Target, VacJ from a Phycisphaerae bacterium (possibly one domain of the protein), whose residues carry no prefix: MQSINRTGVIVRPKQLFVDWLNSLPDDDTNYTLERISTDNLTFLIPEYVSPDGAVDYIRKKHSLIFEWVLWGWITAEEYWPKKRNWKMFNDWFDLEVNSEVFDLVDGDIEKEDL

Starting antibody Fv, with heavy (H:) and light (L:) chains each numbered sequentially: VH: EVQLQESGPSLVKPSQTLSLTCSVTGDSITSNSWSWIRKFPGNKLEYMGYIDIEGGADYHPSLKSRISITRDTSKNQYYLQLNSVTTEDTATYYCARFRLDYWGQGTSVTVSS VL: DIVLTQSPATLSVTPGDSVSLSCRASQSVGFRFHWYQQKSHESPRLLIKYVSILNSGIPSRFSGSGSGTDFTLSINSVETEDFGMYFCQQRGNGWWTFGGGTKLEIK

Predicted structure:
Amino acid sequence: MQSINRTGVIVRPKQLFVDWLNSLPDDDTNYTLERISTDNLTFLIPEYVSPDGAVDYIRKKHSLIFEWVLWGWITAEEYWPKKRNWKMFNDWFDLEVNSEVFDLVDGDIEKEDL
Amino acid sequence: EVQLQESGPSLVKPSQTLSLTCSVTGDSITSNSWSWIRKFPGNKLEYMGYIDIEGGADYHPSLKSRISITRDTSKNQYYLQLNSVTTEDTATYYCARFRLDYWGQGTSVTVSS
Amino acid sequence: DIVLTQSPATLSVTPGDSVSLSCRASQSVGFRFHWYQQKSHESPRLLIKYVSILNSGIPSRFSGSGSGTDFTLSINSVETEDFGMYFCQQRGNGWWTFGGGTKLEIK
Repeated sequence: MQSINRTGVIVRPKQLFVDWLNSLPDDDTNYTLERISTDNLTFLIPEYVSPDGAVDYIRKKHSLIFEWVLWGWITAEEYWPKKRNWKMFNDWFDLEVNSEVFDLVDGDIEKEDL
Repeated sequence: EVQLQESGPSLVKPSQTLSLTCSVTGDSITSNSWSWIRKFPGNKLEYMGYIDIEGGADYHPSLKSRISITRDTSKNQYYLQLNSVTTEDTATYYCARFRLDYWGQGTSVTVSS
Repeated sequence: DIVLTQSPATLSVTPGDSVSLSCRASQSVGFRFHWYQQKSHESPRLLIKYVSILNSGIPSRFSGSGSGTDFTLSINSVETEDFGMYFCQQRGNGWWTFGGGTKLEIK
């Protein structure tokens, strides 16, 4: 088991995200916070002493993160909110910051371009 | 092998700015986060702050108003600036990799009129 | 801030003795707890990480134990090169802090 030099951040949906998801025209599913709060996206970011540093890093990257979450639900960008600013990010998502990340796999971590 | 070395003045007058350089070899400063620590007379250690791999910095709450940590990636160096020093800032200053697994040799700084 | 209290402040021993150094945290720090050694005129070096894991190159006579708020560094059969200062550190959910140190000296 090895430690890696990254902080883990889980992006969790909030009710406003659920409200947007339910507003989409081609899906009759009634999404609830409970139903969509499984298998949330996890991001690796630089290490930080305190959660405030990690949140500040996420703020600088929030547009990319926002787009990636939206793409996971609907790829047609015409349905996305236009102003994906930091205020909206915080209204739509909570961040869980985890300062220690351990890799249980002996092999090297591979990265794939997206 | 990662090596760090501090450089800067050994004597600074009160109210002036303390400026220190950490030169890093054996690792790129953009591949990790880097710390400043000081040890006061009497063996009290204080974690002062760090600069992250993207150049952002975070600082001890008691120092935020007068500390700055910056870097120059082309020189593979990072810097400490401590403004408005007093005799209470007299200490040995160390640079170190973020997880404190590699330390510089330390540089003794005296603040005296 | 989490306060780390090390005891004793000074420990006088003869080479070959086995010793234990104590560090107590003002609140639980879990496994985010580390030990450093600083010999005279040297910089600190990381001895033990995550309570009980020896850092690379550290002799097996060193060991760490503890949990929650109470932690111990043990040296089995102290060698002359072991004399110096020992500091504990926490890296919990606040700003990182160090203990006040224990001086291990020859009797």

All structures and binding outcomes described here come from computation, and none has been measured.

## Round 1

If we introduce H:N32->I + H:R99->Y, the prediction is looser binding. H:N32 only grazes N5, but H:R99 in CDR-H3 hydrogen-bonds to S3 and the I4 backbone and forms a salt bridge with E47. The variant cannot be placed reliably on the target. Tyrosine lacks arginine's positive charge, which plausibly contributes.

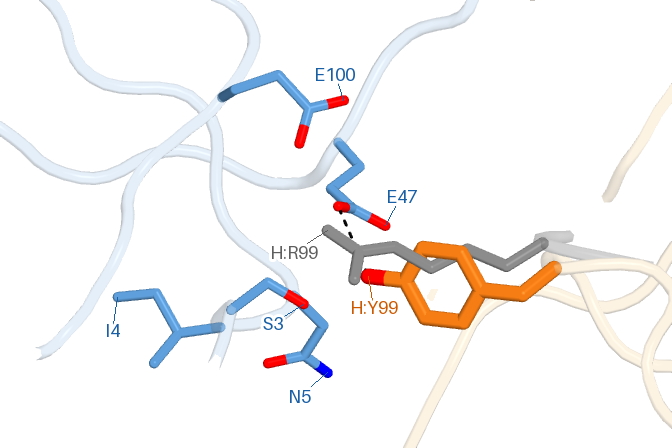
H:R99->Y near S3, I4, N5 and E47, with the old side chain gray, the new one orange and target residues blue. These views use one predicted model apiece and draw its polar contacts as dashes; the description keeps to bonds found in a majority of the models.

## Round 2

Swapping in H:N32->S + L:F31->V is expected to leave the antibody a weaker binder. In the parent sequence, L:F31 in CDR-L1 rests against E100 and F102. No dependable binding mode emerges for the variant. Valine may be too small to replace the ring, although the change at the peripheral H:N32 could also matter.

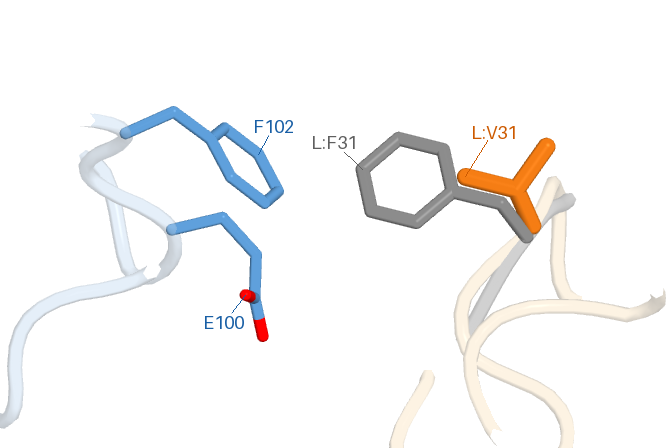
L:F31->V beside E100 and F102.

## Round 3

Against the target, the H:N32->I + H:Y50->L + H:D52->N variant is predicted to perform better than the parent sequence. In CDR-H2, H:L50 keeps the tyrosine's contact with V49 but gives up its backbone hydrogen bond and its contact with Y48. H:N52 still hydrogen-bonds to Y48 and now lies against P46, while H:I32 only brushes N5 and E47.

Elsewhere, H:S33 gains packing and both backbone and side-chain hydrogen bonds with E47, whereas H:F98 leaves Y48 and V49 and L:R32 loses its bond to S99. Removing a negative charge near E47 may help, but no mutation can be credited alone. All three are carried forward.

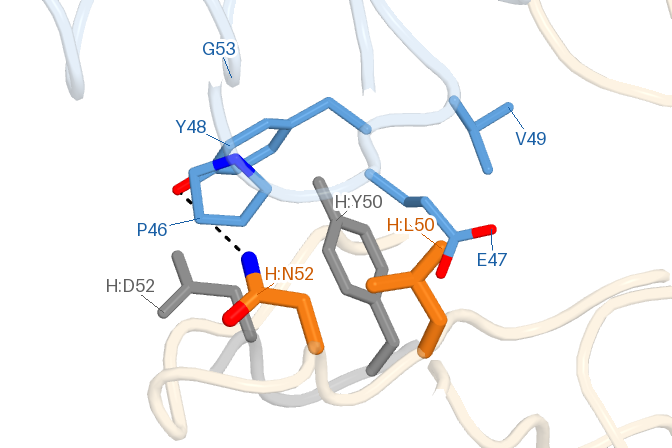
H:Y50->L + H:D52->N near P46, E47, Y48 and V49.

## Round 4

In the computational screen, H:I32->Y + H:S33->N + L:F31->I is predicted to weaken binding. H:N33 in CDR-H1 keeps a hydrogen bond to E47 but loses serine's backbone bond and packing. H:Y32 makes no lasting contact, and L:I31 no longer reaches F102. H:F98 regains V49, apparently too little to compensate.

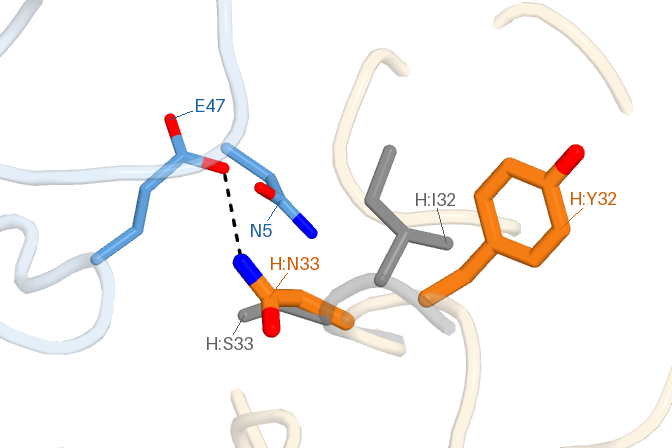
H:S33->N + H:I32->Y near N5 and E47.

## Round 5

By prediction, H:E54->D + H:D58->G leaves the antibody binding much less tightly. In the parent's CDR-H2, H:E54 lies against P46 and Y57 and hydrogen-bonds to Y57. H:D58 contacts Y48 and hydrogen-bonds to the S50 side chain and the backbone of V49 and S50. The variant has no reliable placement, plausibly because one acidic side chain is shortened and the other removed.

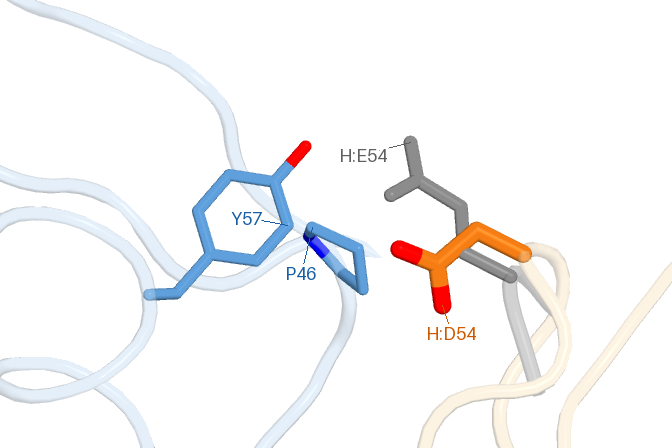
H:E54->D beside P46 and Y57.

## Round 6

With H:E54->D + L:F31->L + L:R32->I included, the binder is expected to underperform the parent sequence. H:D54 still touches P46 but loses Y57, consistent with its being one carbon shorter. L:L31 loses F102, and L:I32 offers E100 only packing where arginine formed a salt bridge. Any of these losses could contribute.

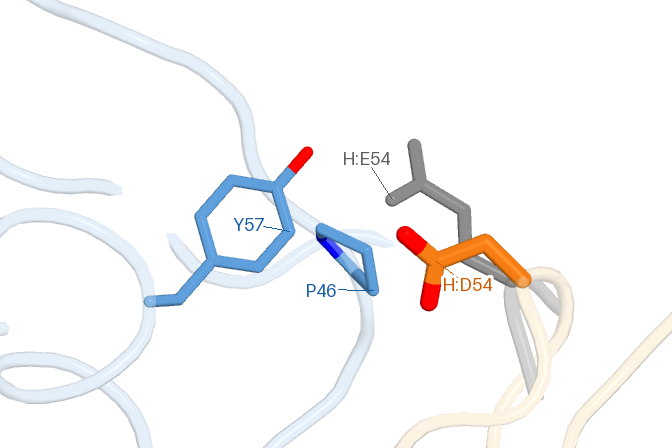
H:E54->D with P46 and Y57.

## Round 7

If we introduce H:S31->H + H:S33->H, the model gives looser binding. H:H31 preserves the backbone hydrogen bond to N5. H:H33 still contacts and hydrogen-bonds to E47, but its backbone bond is gone, and H:F98 shifts from E47 to N5. The larger ring may hinder the main chain's approach to E47.

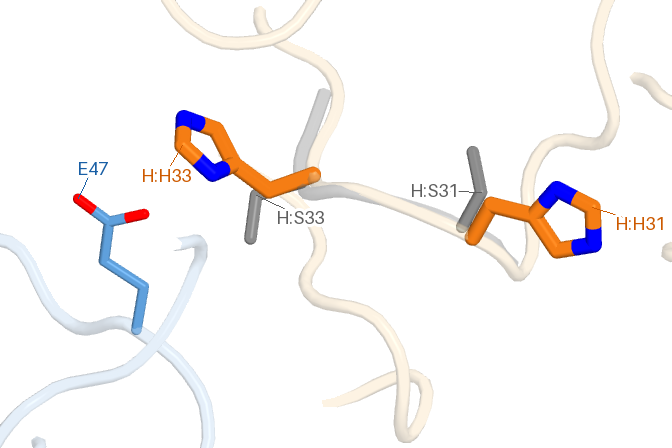
H:S33->H + H:S31->H near E47.

## Round 8

Swapping in H:S33->I + H:A57->I is predicted to leave the antibody about as good a binder as before. H:I33 lies against E47 without serine's hydrogen bonds, and H:I57, like alanine, only skims Y48. H:I53 gains contact with P46, and H:F98 moves from E47 to N5. Added packing may offset the lost bonds. The parent sequence is retained.

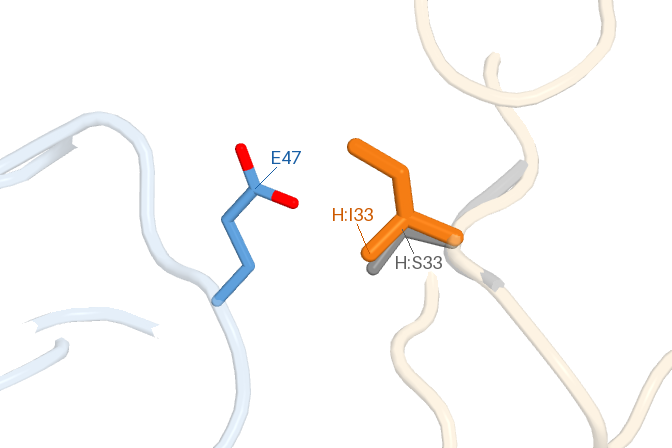
H:S33->I beside E47.

## Round 9

Against the target, the H:D58->E + L:Y50->R variant is computed to perform worse than the parent sequence. H:E58 keeps aspartate's contacts and adds packing on V49. In CDR-L2, L:R50 forms a salt bridge with E100, replacing a tyrosine that hydrogen-bonded to E100 and lay against both E100 and F102. L:R32 regains its bond to S99, but L:F31 also loses F102. The lost aromatic packing may outweigh the new charge pair.

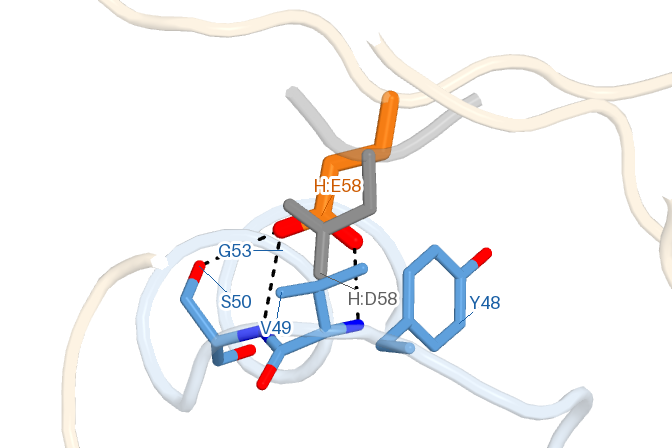
H:D58->E near Y48, V49 and S50.

## Round 10

In the screen, H:E54->D + H:D58->E is predicted to weaken binding sharply. The model cannot settle on a complex. Both charges are preserved, and each mutation allowed a defined complex in an earlier combination. This suggests that side-chain length matters when the contacts to Y57 and to V49 and S50 are altered together.

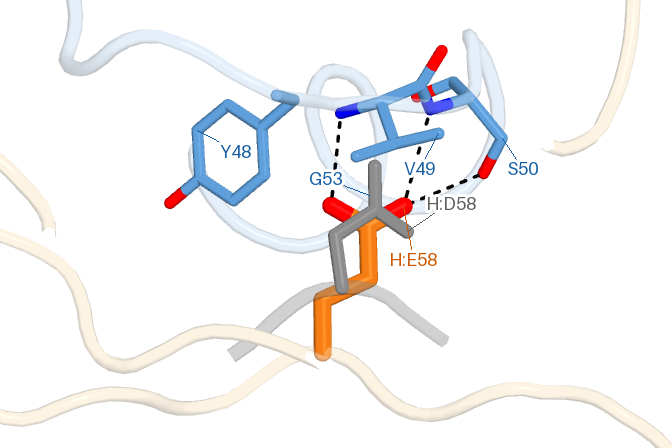
H:D58->E with Y48, V49 and S50.

## Round 11

According to the model, H:N52->F + H:E54->D + H:F98->G leaves the antibody binding far less tightly. Phenylalanine cannot reproduce the H:N52 hydrogen bond to Y48, aspartate shortens the reach toward Y57, and glycine removes the ring that rests on E47. With no credible bound structure, these effects remain inferences.

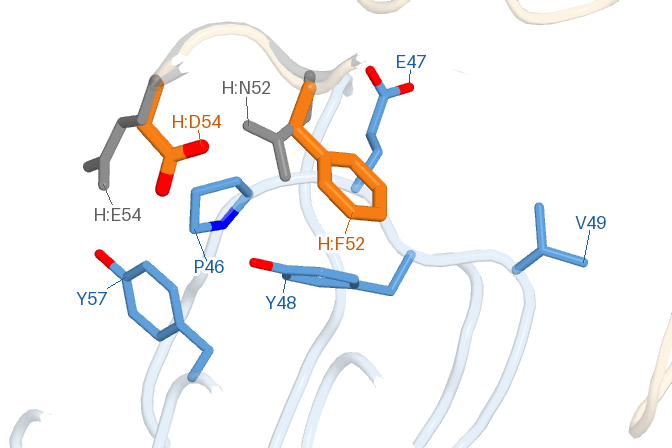
H:N52->F + H:E54->D laid onto the parent's pose, near P46, E47, Y48 and Y57.

## Round 12

As long as H:L50->Y + H:E54->D + H:R99->K is included, the binder is predicted to fall far behind the parent sequence. Its placement is uncertain. Tyrosine restores the starting residue beside V49, and H:54 is again shortened. Lysine keeps the charge of H:R99 but lacks the branched guanidinium group, which may be needed to engage S3, I4 and E47 together.

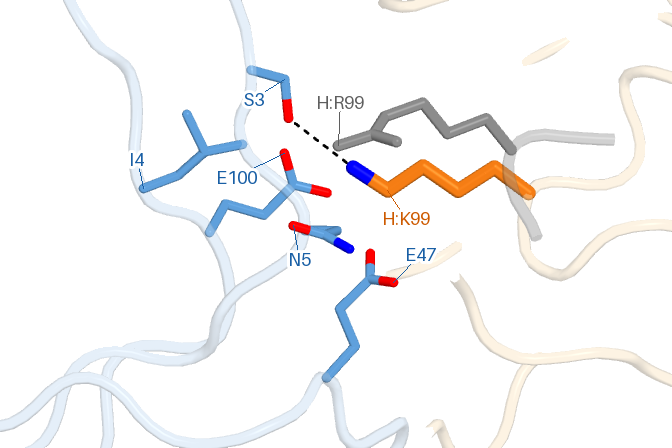
H:R99->K near S3, I4, N5 and E47.

## Round 13

If we introduce H:S33->R + L:F31->V + L:R32->M, we expect much looser binding. No trustworthy complex is obtained. Arginine could in principle pair with E47, but may be too long for the place serine occupies. The light-chain mutations also remove the ring that meets F102 and the charge that pairs with E100.

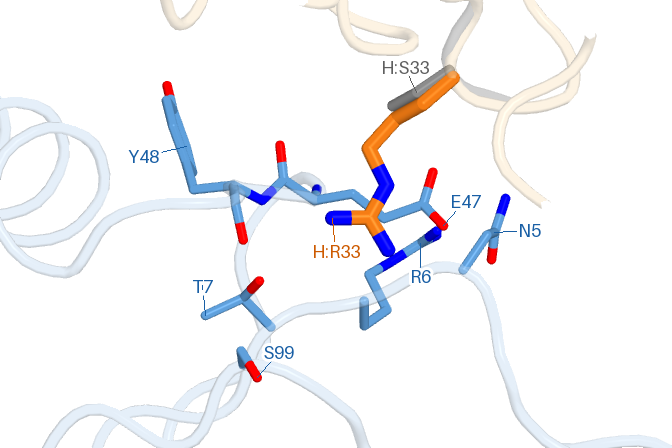
H:S33->R laid onto the parent's pose, near N5, R6, E47 and Y48.

## Round 14

Swapping in H:S31->H + H:D58->W is predicted to leave the antibody a much weaker binder. The variant has no well-defined position on the target. Because H:H31 kept its backbone bond to N5 in round 7, tryptophan is the likelier cause: it puts a bulky ring where a carboxylate accepted hydrogen bonds from V49 and S50.

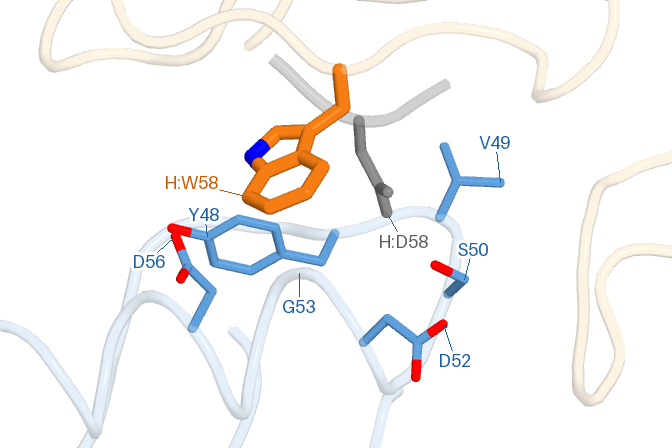
H:D58->W near Y48, V49 and S50.

## Round 15

Against the target, the H:S33->G + L:N93->L variant is predicted to outperform the parent sequence. H:G33 loses serine's side-chain contacts but keeps the backbone hydrogen bond to E47. H:L50 and H:N52 now lie against E47, and H:I32 settles on N5, while H:L50 leaves V49 and L:R32 loses its salt bridge with E100.

Glycine may let neighbouring residues close around E47. Position L:93 in CDR-L3 makes no persistent contact before or after, so its share is unclear. Both mutations are carried forward.

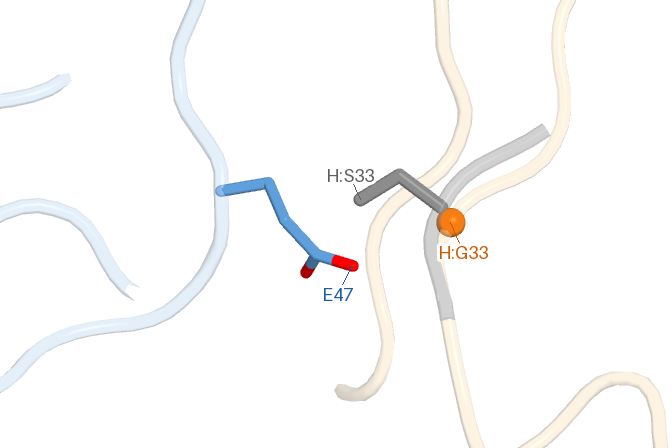
H:S33->G beside E47.

## Round 16

In the screen, H:I32->V + H:N52->Y + L:G92->Y is predicted to weaken binding greatly. The variant cannot be positioned with confidence. The parent's H:N52 fits against P46 and E47 and hydrogen-bonds to the E47 backbone, so a ring may crowd this site, as it may in round 11. Valine also trims the side chain touching N5, and L:G92 has no steady contact to lose.

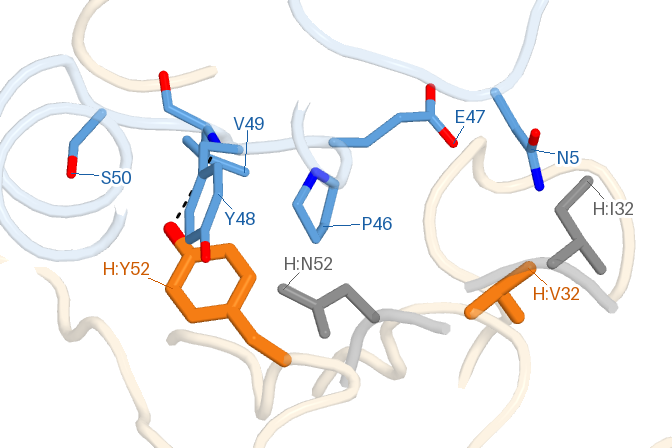
H:N52->Y + H:I32->V near N5, P46, E47 and Y48.

## Round 17

The model suggests that H:E54->I + H:D58->T + H:F98->E leaves the antibody binding far less tightly. Again, no reliable complex forms. Isoleucine cannot hydrogen-bond to Y57, threonine lacks the carboxylate that engages V49 and S50, and glutamate places a negative charge where phenylalanine met the acidic E47. Their contributions cannot be separated.

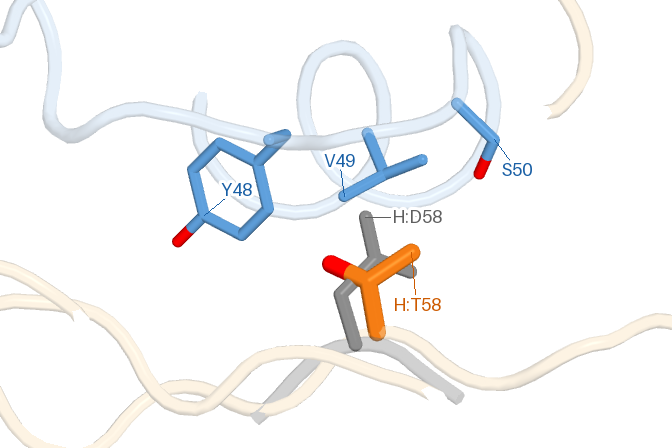
H:D58->T near Y48, V49 and S50.

## Round 18

With L:G30->D + L:F33->L included, the binder is predicted to outbind the parent sequence. Neither CDR-L1 position makes steady contact with the target before or after mutation, and the only gain is that H:L50 returns to V49. The contacts do not explain the result, though an indirect effect on the loop is possible. Both mutations are kept.

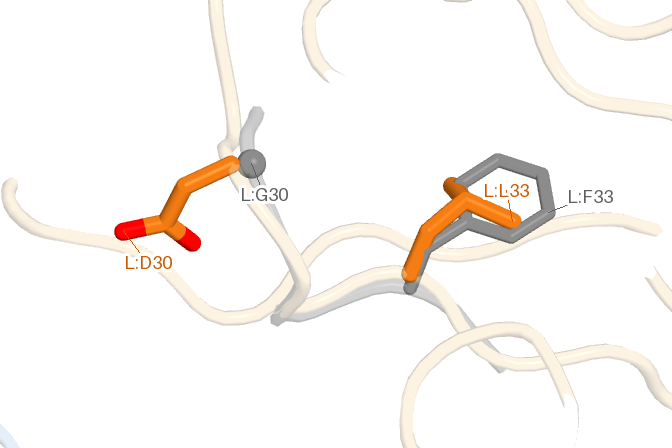
L:G30->D + L:F33->L, with no target residue close enough to be drawn.

## Final design

The best design comes from round 18: VH: EVQLQESGPSLVKPSQTLSLTCSVTGDSITSIGWSWIRKFPGNKLEYMGLINIEGGADYHPSLKSRISITRDTSKNQYYLQLNSVTTEDTATYYCARFRLDYWGQGTSVTVSS VL: DIVLTQSPATLSVTPGDSVSLSCRASQSVDFRLHWYQQKSHESPRLLIKYVSILNSGIPSRFSGSGSGTDFTLSINSVETEDFGMYFCQQRGLGWWTFGGGTKLEIK

It combines H:N32->I + H:S33->G + H:Y50->L + H:D52->N with L:G30->D + L:F33->L + L:N93->L. It is predicted to bind far better than the starting antibody, with moderate confidence in the modelled interface, where L:L93 now touches S99.

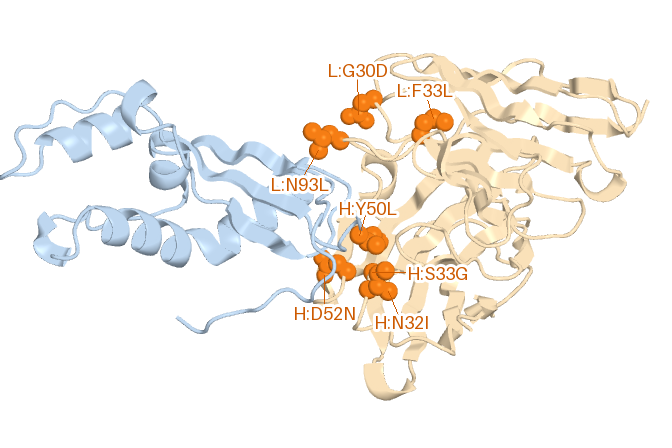
The final complex, with the target pale blue, the binder pale orange and side chains that differ from the start shown as orange spheres.

## What the target favors

The predictions favor close complementarity to the target segment from P46 to S50. Around E47 they prefer glycine at H:33, leucine at H:50, a compact neutral amide at H:52 and the ring of H:F98. H:Y47, H:L50, L:W95 and L:W96 give V49 a hydrophobic surface. Two acids flank this core: glutamate at H:54 reaches Y57, and aspartate at H:58 bonds to V49 and S50.

Near the target's N-terminus, the models favor arginine at H:99 for S3 and I4, and isoleucine at H:32 against N5. On the light chain, they favor aromatic rings at L:31 and L:50 against F102, with L:Y50 also bonding to E100 and L:R32 to S99.

The changes to avoid are shortening H:E54, replacing H:D58, H:F98 or H:R99, placing a ring at H:52, and removing the light-chain rings beside F102. Larger polar residues at H:33 also fare poorly, although isoleucine appears tolerated. Because every round combines mutations, these predicted preferences are less certain for single positions than for the combinations tested.